# Side-chain substitutions in an antibody Fv against a DUF4911 protein

Target, a bacterial DUF4911 domain-containing protein: MPINETKIYHIKVIRNDISYLRWTIESYDGMAVVSTLDPKAALLEIKVAAGCENIFINLIRSLIQHEHIQIDLGCNIL

Starting Fv, numbered sequentially along each chain: VH: EVKLLESGPGLVAPSESLSITCTISGFSSEFAILSWIRQPPGKGLEWLGVIKPAKKADFNSLFKSRLSITRDNSKSQVFLEMDSLQTDDTAMYYCAKLSKNFSFAYWGQGTSVTVSS VL: EIVMTQSPKFMSTSIGDRVNITCKATQNIQNEVTWYQQKPGQSPQALIFLESKRATGVPARFTGSGSGTDFTLTINNVKSEDLADYFCLQQSFFTSTFGSGTKLEIK

Predicted structure:
Amino acid sequence: MPINETKIYHIKVIRNDISYLRWTIESYDGMAVVSTLDPKAALLEIKVAAGCENIFINLIRSLIQHEHIQIDLGCNIL
Amino acid sequence: EVKLLESGPGLVAPSESLSITCTISGFSSEFAILSWIRQPPGKGLEWLGVIKPAKKADFNSLFKSRLSITRDNSKSQVFLEMDSLQTDDTAMYYCAKLSKNFSFAYWGQGTSVTVSS
Amino acid sequence: EIVMTQSPKFMSTSIGDRVNITCKATQNIQNEVTWYQQKPGQSPQALIFLESKRATGVPARFTGSGSGTDFTLTINNVKSEDLADYFCLQQSFFTSTFGSGTKLEIK
């Protein structure tokens, strides 16, 4: 069985945005799972299924551009 | 600026079907999480269901058998369909967009639907 | 399915008073509770999100509190413009449940 790798993203956001981000990202059936690594720092781990990277990146861009959500991608490659 | 506008039939006969359109402007509809909410005259708010960006709707279990929520992103529209209307389905029908504050920050003005013979 | 029991249904109060409106969930829920104000003839507007955070432009006299099953909206120093219906909202698992509503009247 061929395995495409799950892509893992670490992002930092404003704490009040965690719930909306989780709902928005997880509203795509099977695209991604969001875990809170550090609730104080609002550091999130997002595991994106293989083949869903473009959808995920486009969603992140929309959240930043159209909803003005502050998302620090750190060293993550877009 | 995000705007939502409901458009519906106004008057519907009992046992007939309802179709309401929510038109979205100022935001890409493909990323929107939208709910339908109604308010019978003089009564409270009732959440009917939600349409999510990529996939399925989820519904209030009390209405699930009668509801369909679909979207057409090329037209920036979301549709509510409800079957087998009765007089107690008379209400103001709203679409509302979930926003970054984890709240419905944007509501349409609503469209009034009366179920009467 | 979670039911939000909101009380009181009606409240008549005087300018300057303190008002408490409560919602009780049928089971423990996260602090993803929102309070809405609906003035006559208008669509609802968010007041409090994530149980205790004020939405932009909401005066400090509106506060939210609670956890678990019990949630409270408090209006301190009630003003005439606070004449409205108030609703709590619970959101989880892509479903939402409104409380039955509270009509606030000013004497």
């Amino acid at each position: 069985m061929p395995i495409n790798e799950t892509k893992i993203y670490h992002i930092k956001v404003i704490r009040n945005d965690i719930s909306y981000l989780r709902w928005t990202i997880e509203s795509y059936d099977g695209m991604a799972v969001v875990s809170t690594l550090d609730p104080k720092a609002a550091l999130l781990e997002i595991k994106v299924a293989a083949g869903c990277e473009n959808i995920f990146i486009n969603l992140i861009r929309s959240l930043i551009q159209h909803e003005h959500i502050q998302i620090d991608l750190g060293c993550n490659i877009l | 600026e995000v705007k939502l506008l409901e458009s519906g039939p106004g008057l519907v006969a009992p046992s007939e079907s309802l179709s309401i359109t929510c038109t979205i402007s100022g935001f890409s509809s493909e990323f929107a999480i939208l709910s339908w909410i109604r308010q019978p005259p003089g009564k409270g708010l009732e959440w009917l269901g939600v349409i999510k960006p990529a996939k399925k709707a989820d519904f209030n279990s009390l209405f699930k058998s009668r509801l369909s929520i679909t979207r057409d992103n090329s037209k920036s529209q979301v549709f509510l369909e409800m079957d087998s209307l009765q007089t107690d389905d008379t209400a103001m029908y709203y679409c509302a967009k979930l926003s970054k504050n984890f709240s419905f920050a944007y509501w349409g003005q609503g469209t009034s639907v009366t179920v009467s013979s | 399915e979670i039911v939000m029991t909101q009380s009181p249904k009606f409240m008549s109060t005087s300018i300057g008073d303190r008002v408490n409106i409560t919602c009780k969930a049928t089971q423990n829920i996260q602090n993803e509770v929102t309070w809405y104000q609906q003035k006559p003839g208008q669509s609802p507007q968010a007041l409090i999100f994530l149980e205790s955070k004020r939405a932009t432009g909401v005066p400090a006299r509106f506060t939210g509190s609670g956890s678990g099953t019990d949630f409270t909206l408090t209006i301190n120093n009630v003003k005439s413009e606070d004449l409205a219906d108030y609703f709590c909202l619970q959101q989880s698992f892509f479903t939402s449940t409104f409380g039955s509503g509270t009509k606030l009247e000013i004497k």

All structures and binding effects here were computed, not measured, and may be mistaken.

## VH E30W, S99N, K100M and VL F94Y

One would have expected this variant to bind far more weakly than the starting design. VH K100 had rested against target Y20 and I69, and VL F94 against target W23, E26 and S27, while VH E30 and S99 made only glancing contact. No reliable complex emerged, so the responsible substitution could not be identified.

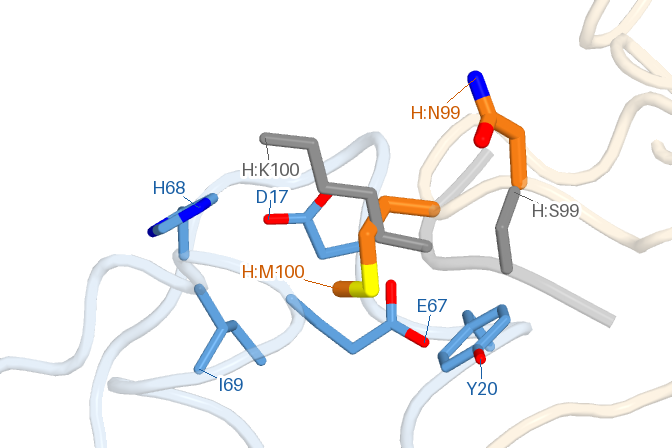
VH K100M and S99N near target Y20, E67 and I69, with old side chains gray, new ones orange and target residues blue. Each close-up shows one of several predicted models, with close polar atoms joined by dashes; the text goes by what most predictions agree on, which may be fewer bonds.

## VH A54V and K100L

With A54V and K100L, the Fv was predicted to bind less avidly. VH V54 still met target Y28, and VH L100 kept the contacts with target Y20 and I69 while adding E67. Trading a cation for hydrocarbon beside that glutamate was possibly unfavorable, although neither substitution was tested alone.

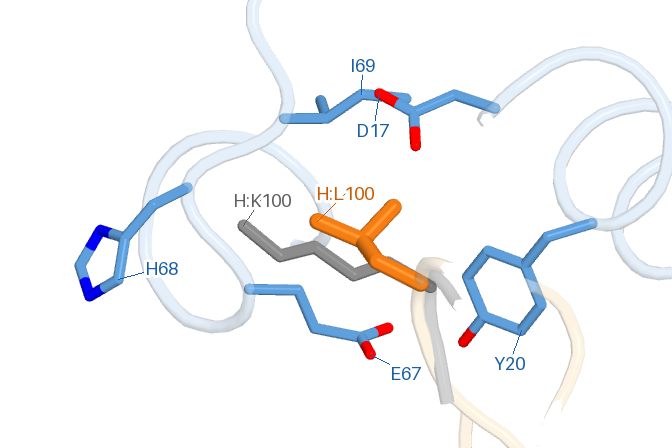
VH K100L with target Y20, E67 and I69.

## VH K52N, P53L, A57T and S99T

The predicted result of these substitutions was a large setback. In CDR-H2, K52 had lain against target S27 and P53 against target Y28, whereas A57 had no lasting contact. The variant could not be placed convincingly on the target, leaving the cause unresolved.

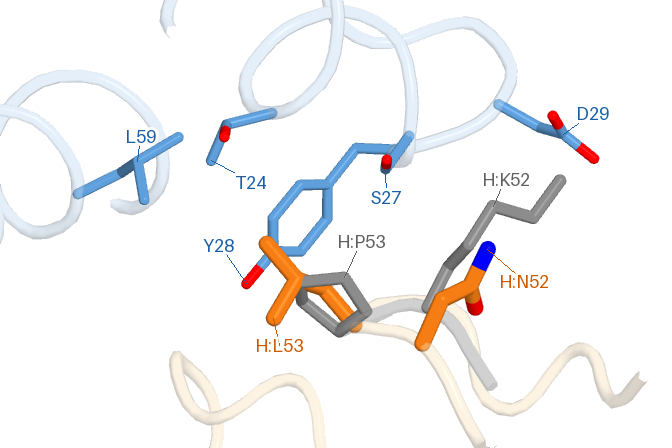
VH P53L and K52N with target S27, Y28 and D29.

## VH K52N and K55H

With K52N and K55H, predicted binding weakened sharply. The VH lysines had touched target S27 and D29, respectively. Removing two positive charges near an aspartate may have been costly, but there was no dependable model in which to check.

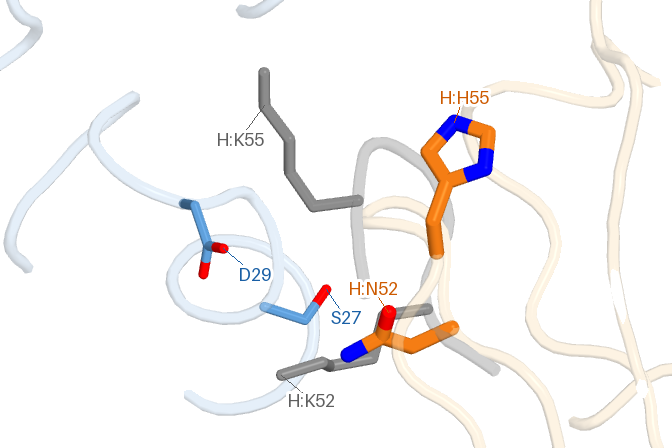
VH K52N and K55H with target S27 and D29.

## VL F94P

With F94P, the Fv was predicted to hold the target more firmly, and this became the best design so far. The CDR-L3 phenylalanine had spanned target W23, E26 and S27, whereas proline merely grazed W23. Neighboring VL F93 now reached target W23 and E26, and VH P53 reached S27. The smaller, more rigid residue probably let its neighbors settle against the helix.

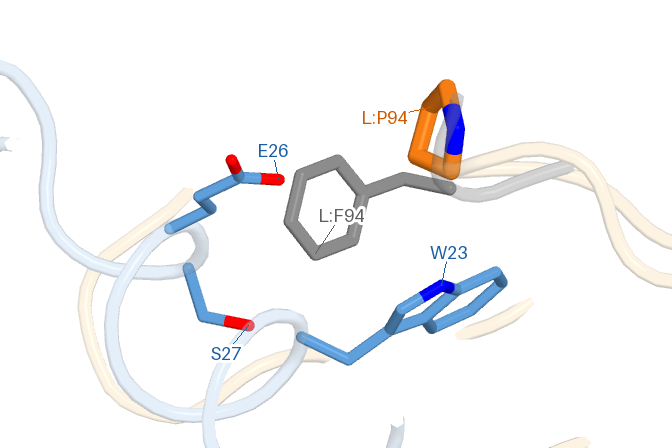
VL F94P with target W23, E26 and S27.

## VH P53L and A54G

One would have expected the P53L/A54G variant to bind more tightly than the best design so far, and both substitutions were kept. VH L53 extended proline's contacts with target S27 and Y28 to T24 and L59, and formed a backbone hydrogen bond with S27. VH G54 only brushed the surface, while VH K52 gained a salt bridge to target D29. Leucine's reach and glycine's flexibility may have worked together to seat the loop.

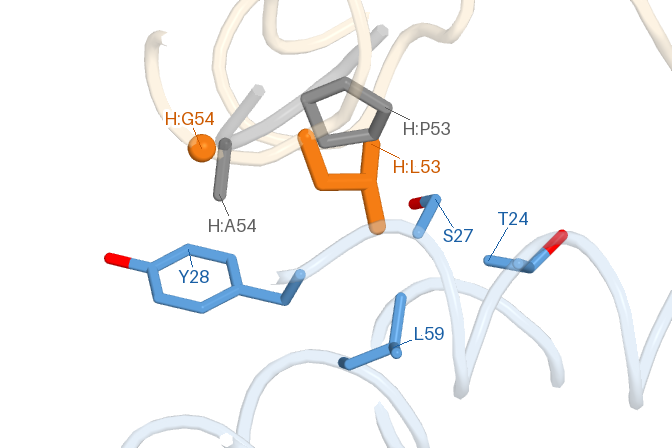
VH P53L and A54G with target T24, S27, Y28 and L59.

## VH L98V

With L98V, the Fv was expected to bind much as before, and the substitution was not adopted. Valine preserved leucine's packing on target W23 but lost both the packing and the backbone hydrogen bond with Y20. New contacts from VH I33 and K52 to target W23 perhaps compensated.

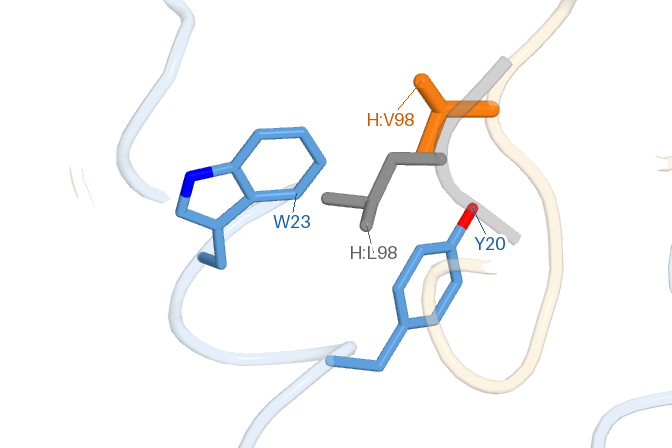
VH L98V with target Y20 and W23.

## VH K52N and S99L

The predicted result of K52N with S99L was a severe setback. VH N52 gave up the salt bridge to target D29 but hydrogen-bonded to S27 and the W23 backbone. VH L99 pressed against target E67, which serine had scarcely touched. The Fv shifted, and VH F27, F31 and I33 each lost a contact. The new hydrogen bonds apparently did not offset that displacement.

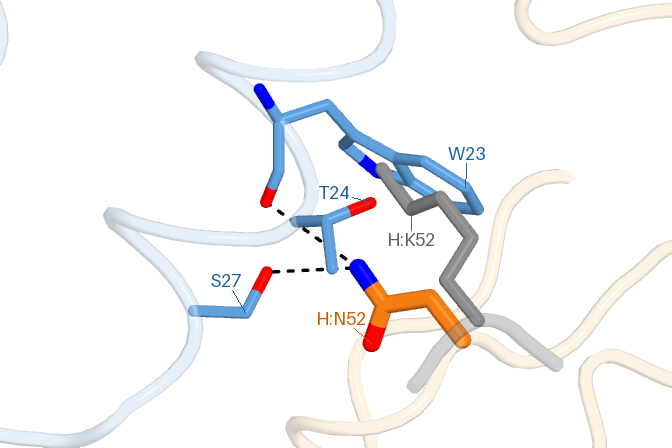
VH K52N with target W23, T24 and S27, the old binder superimposed on the new pose.

## VH S99L and VL E32R

With S99L and E32R, computed binding fell steeply. VH L99 again put hydrocarbon against target E67, and VH F27 again lost contact with that glutamate. VL R32 retained a hydrogen bond to target S19 but not the packing. Crowding at E67 was a plausible cause, as was the charge reversal, since VL E32 had paired with target R22 in the starting design.

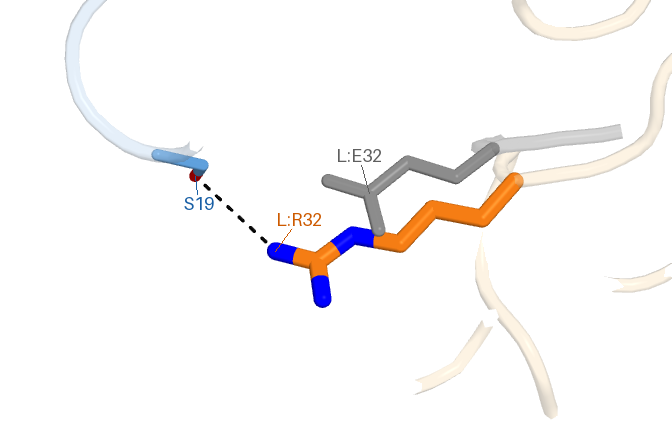
VL E32R with target S19, the old binder superimposed on the new pose.

## VH S28P, I33H, K52N and L98V

With these substitutions, the Fv was predicted to grip the target more firmly, and all four were carried forward. VH P28 reached target H66, where serine had made no steady contact. VH I33 had touched target T24 and S27, whereas histidine packed against Y20, W23 and T24 and hydrogen-bonded to T24. Its polar ring seemed suited to this mixture of aromatic and hydroxyl groups.

VH N52 stayed on target S27 without the D29 salt bridge, and VH V98 kept only W23. VH L53 lost several contacts, while VH V50 gained target W23 and VL F93 gained S19 and Y20. No single substitution could be credited, but K52N, previously seen only in setbacks, was evidently tolerable here.

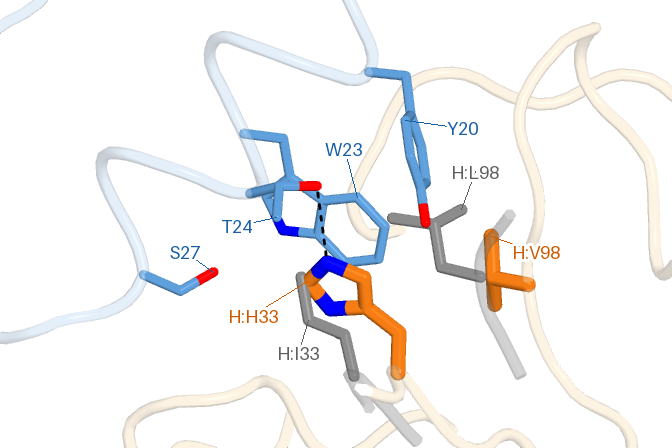
VH I33H and L98V with target Y20, W23, T24 and S27.

## VH K97E

One would have expected the K97E variant to bind far more weakly than the best design so far. The CDR-H3 lysine had formed a salt bridge with target E67, and glutamate put a like charge in its place. VH K100 also lost its hydrogen bond to the target H68 backbone. As the sole substitution, this pointed clearly to electrostatic repulsion.

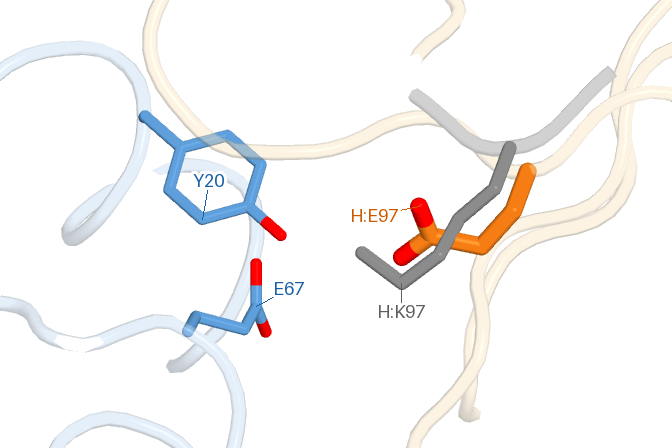
VH K97E with target Y20 and E67.

## VH V50F

With V50F, the Fv was predicted to bind less avidly. Both side chains met target W23, but with phenylalanine present, VL P94 lost W23 and VL F93 lost S19 and Y20. The ring probably displaced CDR-L3, a loss that new VH F102 contacts did not repay.

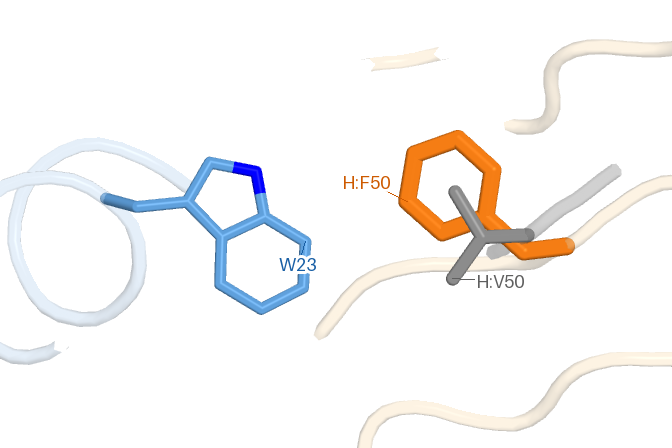
VH V50F with target W23.

## VH P28Q, V98I, S99I and VL P94A

The predicted result of this step was a setback. VH Q28 lost proline's contact with target H66, while VH I98 and VL A94 both remained on W23. VH I99 leaned on target E67, and VH F27 lost that contact, echoing the S99L variants. Either disturbance could have contributed.

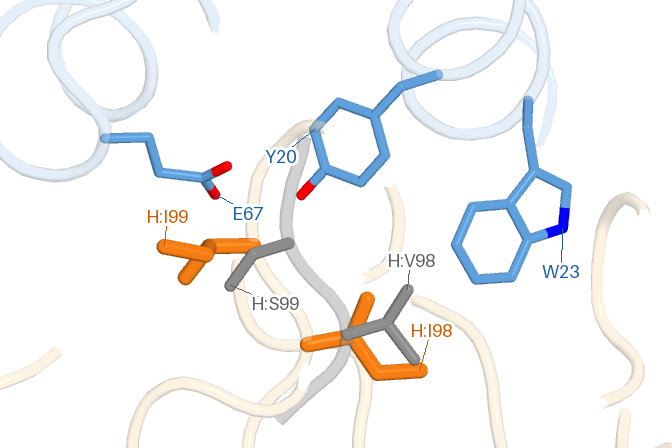
VH V98I and S99I with target Y20, W23 and E67.

## VH N52S and S99G

With N52S and S99G, predicted binding weakened. The shorter VH S52 hardly reached target S27, and VH G99 skimmed Y20 and E67 as serine had. VH K100 lost its hydrogen bond to target H68, and VL F93 lost S19 and Y20. Poorer packing or a looser CDR-H3 might have been responsible.

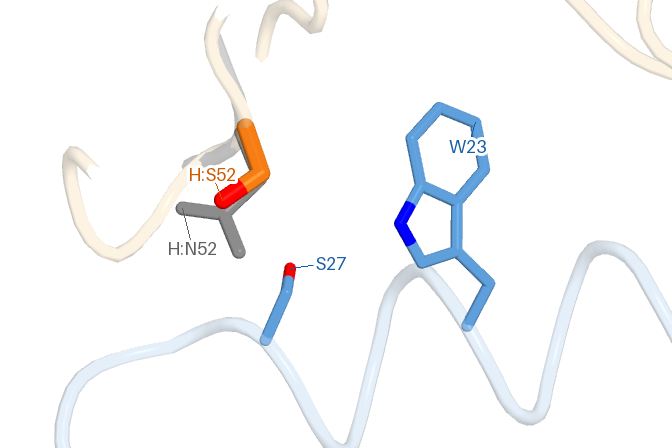
VH N52S with target W23 and S27.

## VH P28A and N101D

With P28A and N101D, the Fv was predicted to hold the target much less firmly. VH A28 no longer reached target H66. VH N101 had grazed target D17, whereas aspartate made no steady contact, perhaps because the two acids repelled each other. VH V50, VH K100 and VL L50 also lost interactions. The two substitutions' effects could not be separated.

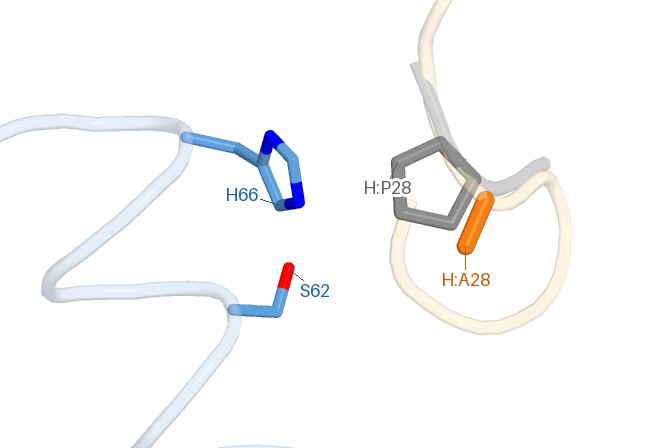
VH P28A with target S62 and H66.

## What the target asks of a binder

The best design overall combined VH S28P, I33H, K52N, P53L, A54G and L98V with VL F94P. It was predicted to bind far better than the starting Fv, through a confidently modelled interface.

Its sequence: VH: EVKLLESGPGLVAPSESLSITCTISGFPSEFAHLSWIRQPPGKGLEWLGVINLGKKADFNSLFKSRLSITRDNSKSQVFLEMDSLQTDDTAMYYCAKVSKNFSFAYWGQGTSVTVSS VL: EIVMTQSPKFMSTSIGDRVNITCKATQNIQNEVTWYQQKPGQSPQALIFLESKRATGVPARFTGSGSGTDFTLTINNVKSEDLADYFCLQQSFPTSTFGSGTKLEIK

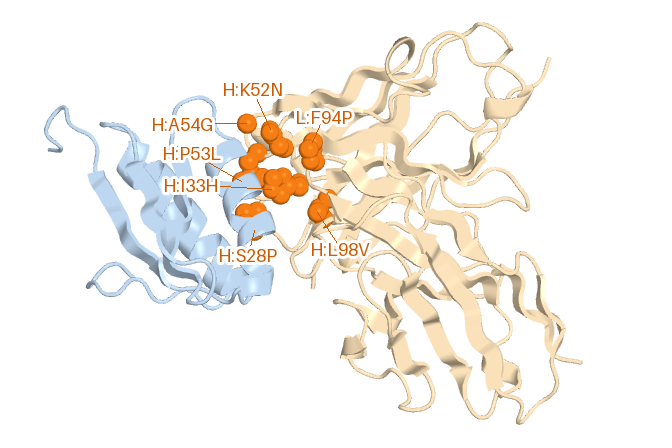
The final complex, with the target pale blue, the binder pale orange and side chains differing from the start as orange spheres.

The predictions favored surrounding target W23 with compact side chains at VH V50, VH V98 and VL P94, alongside the rings of VH H33 and VL F93, which also covered Y20. A polar ring at VH 33 supplied a hydrogen bond to target T24, while VH N52 and L53 met S27 and Y28.

Near target E67, they favored positive charge, most clearly at VH K97, with VH K100 contacting Y20, H68 and I69 nearby. VH F27 and P28 packed against target H66, and VH F31 covered N58, L59 and S62.

The clearest things to avoid were an acid at VH 97 and phenylalanine at VH 50 or VL 94. Replacing VH P28, S99 or K100, or placing an acid at VH 101, also accompanied weaker predicted binding, though only in combination with other substitutions.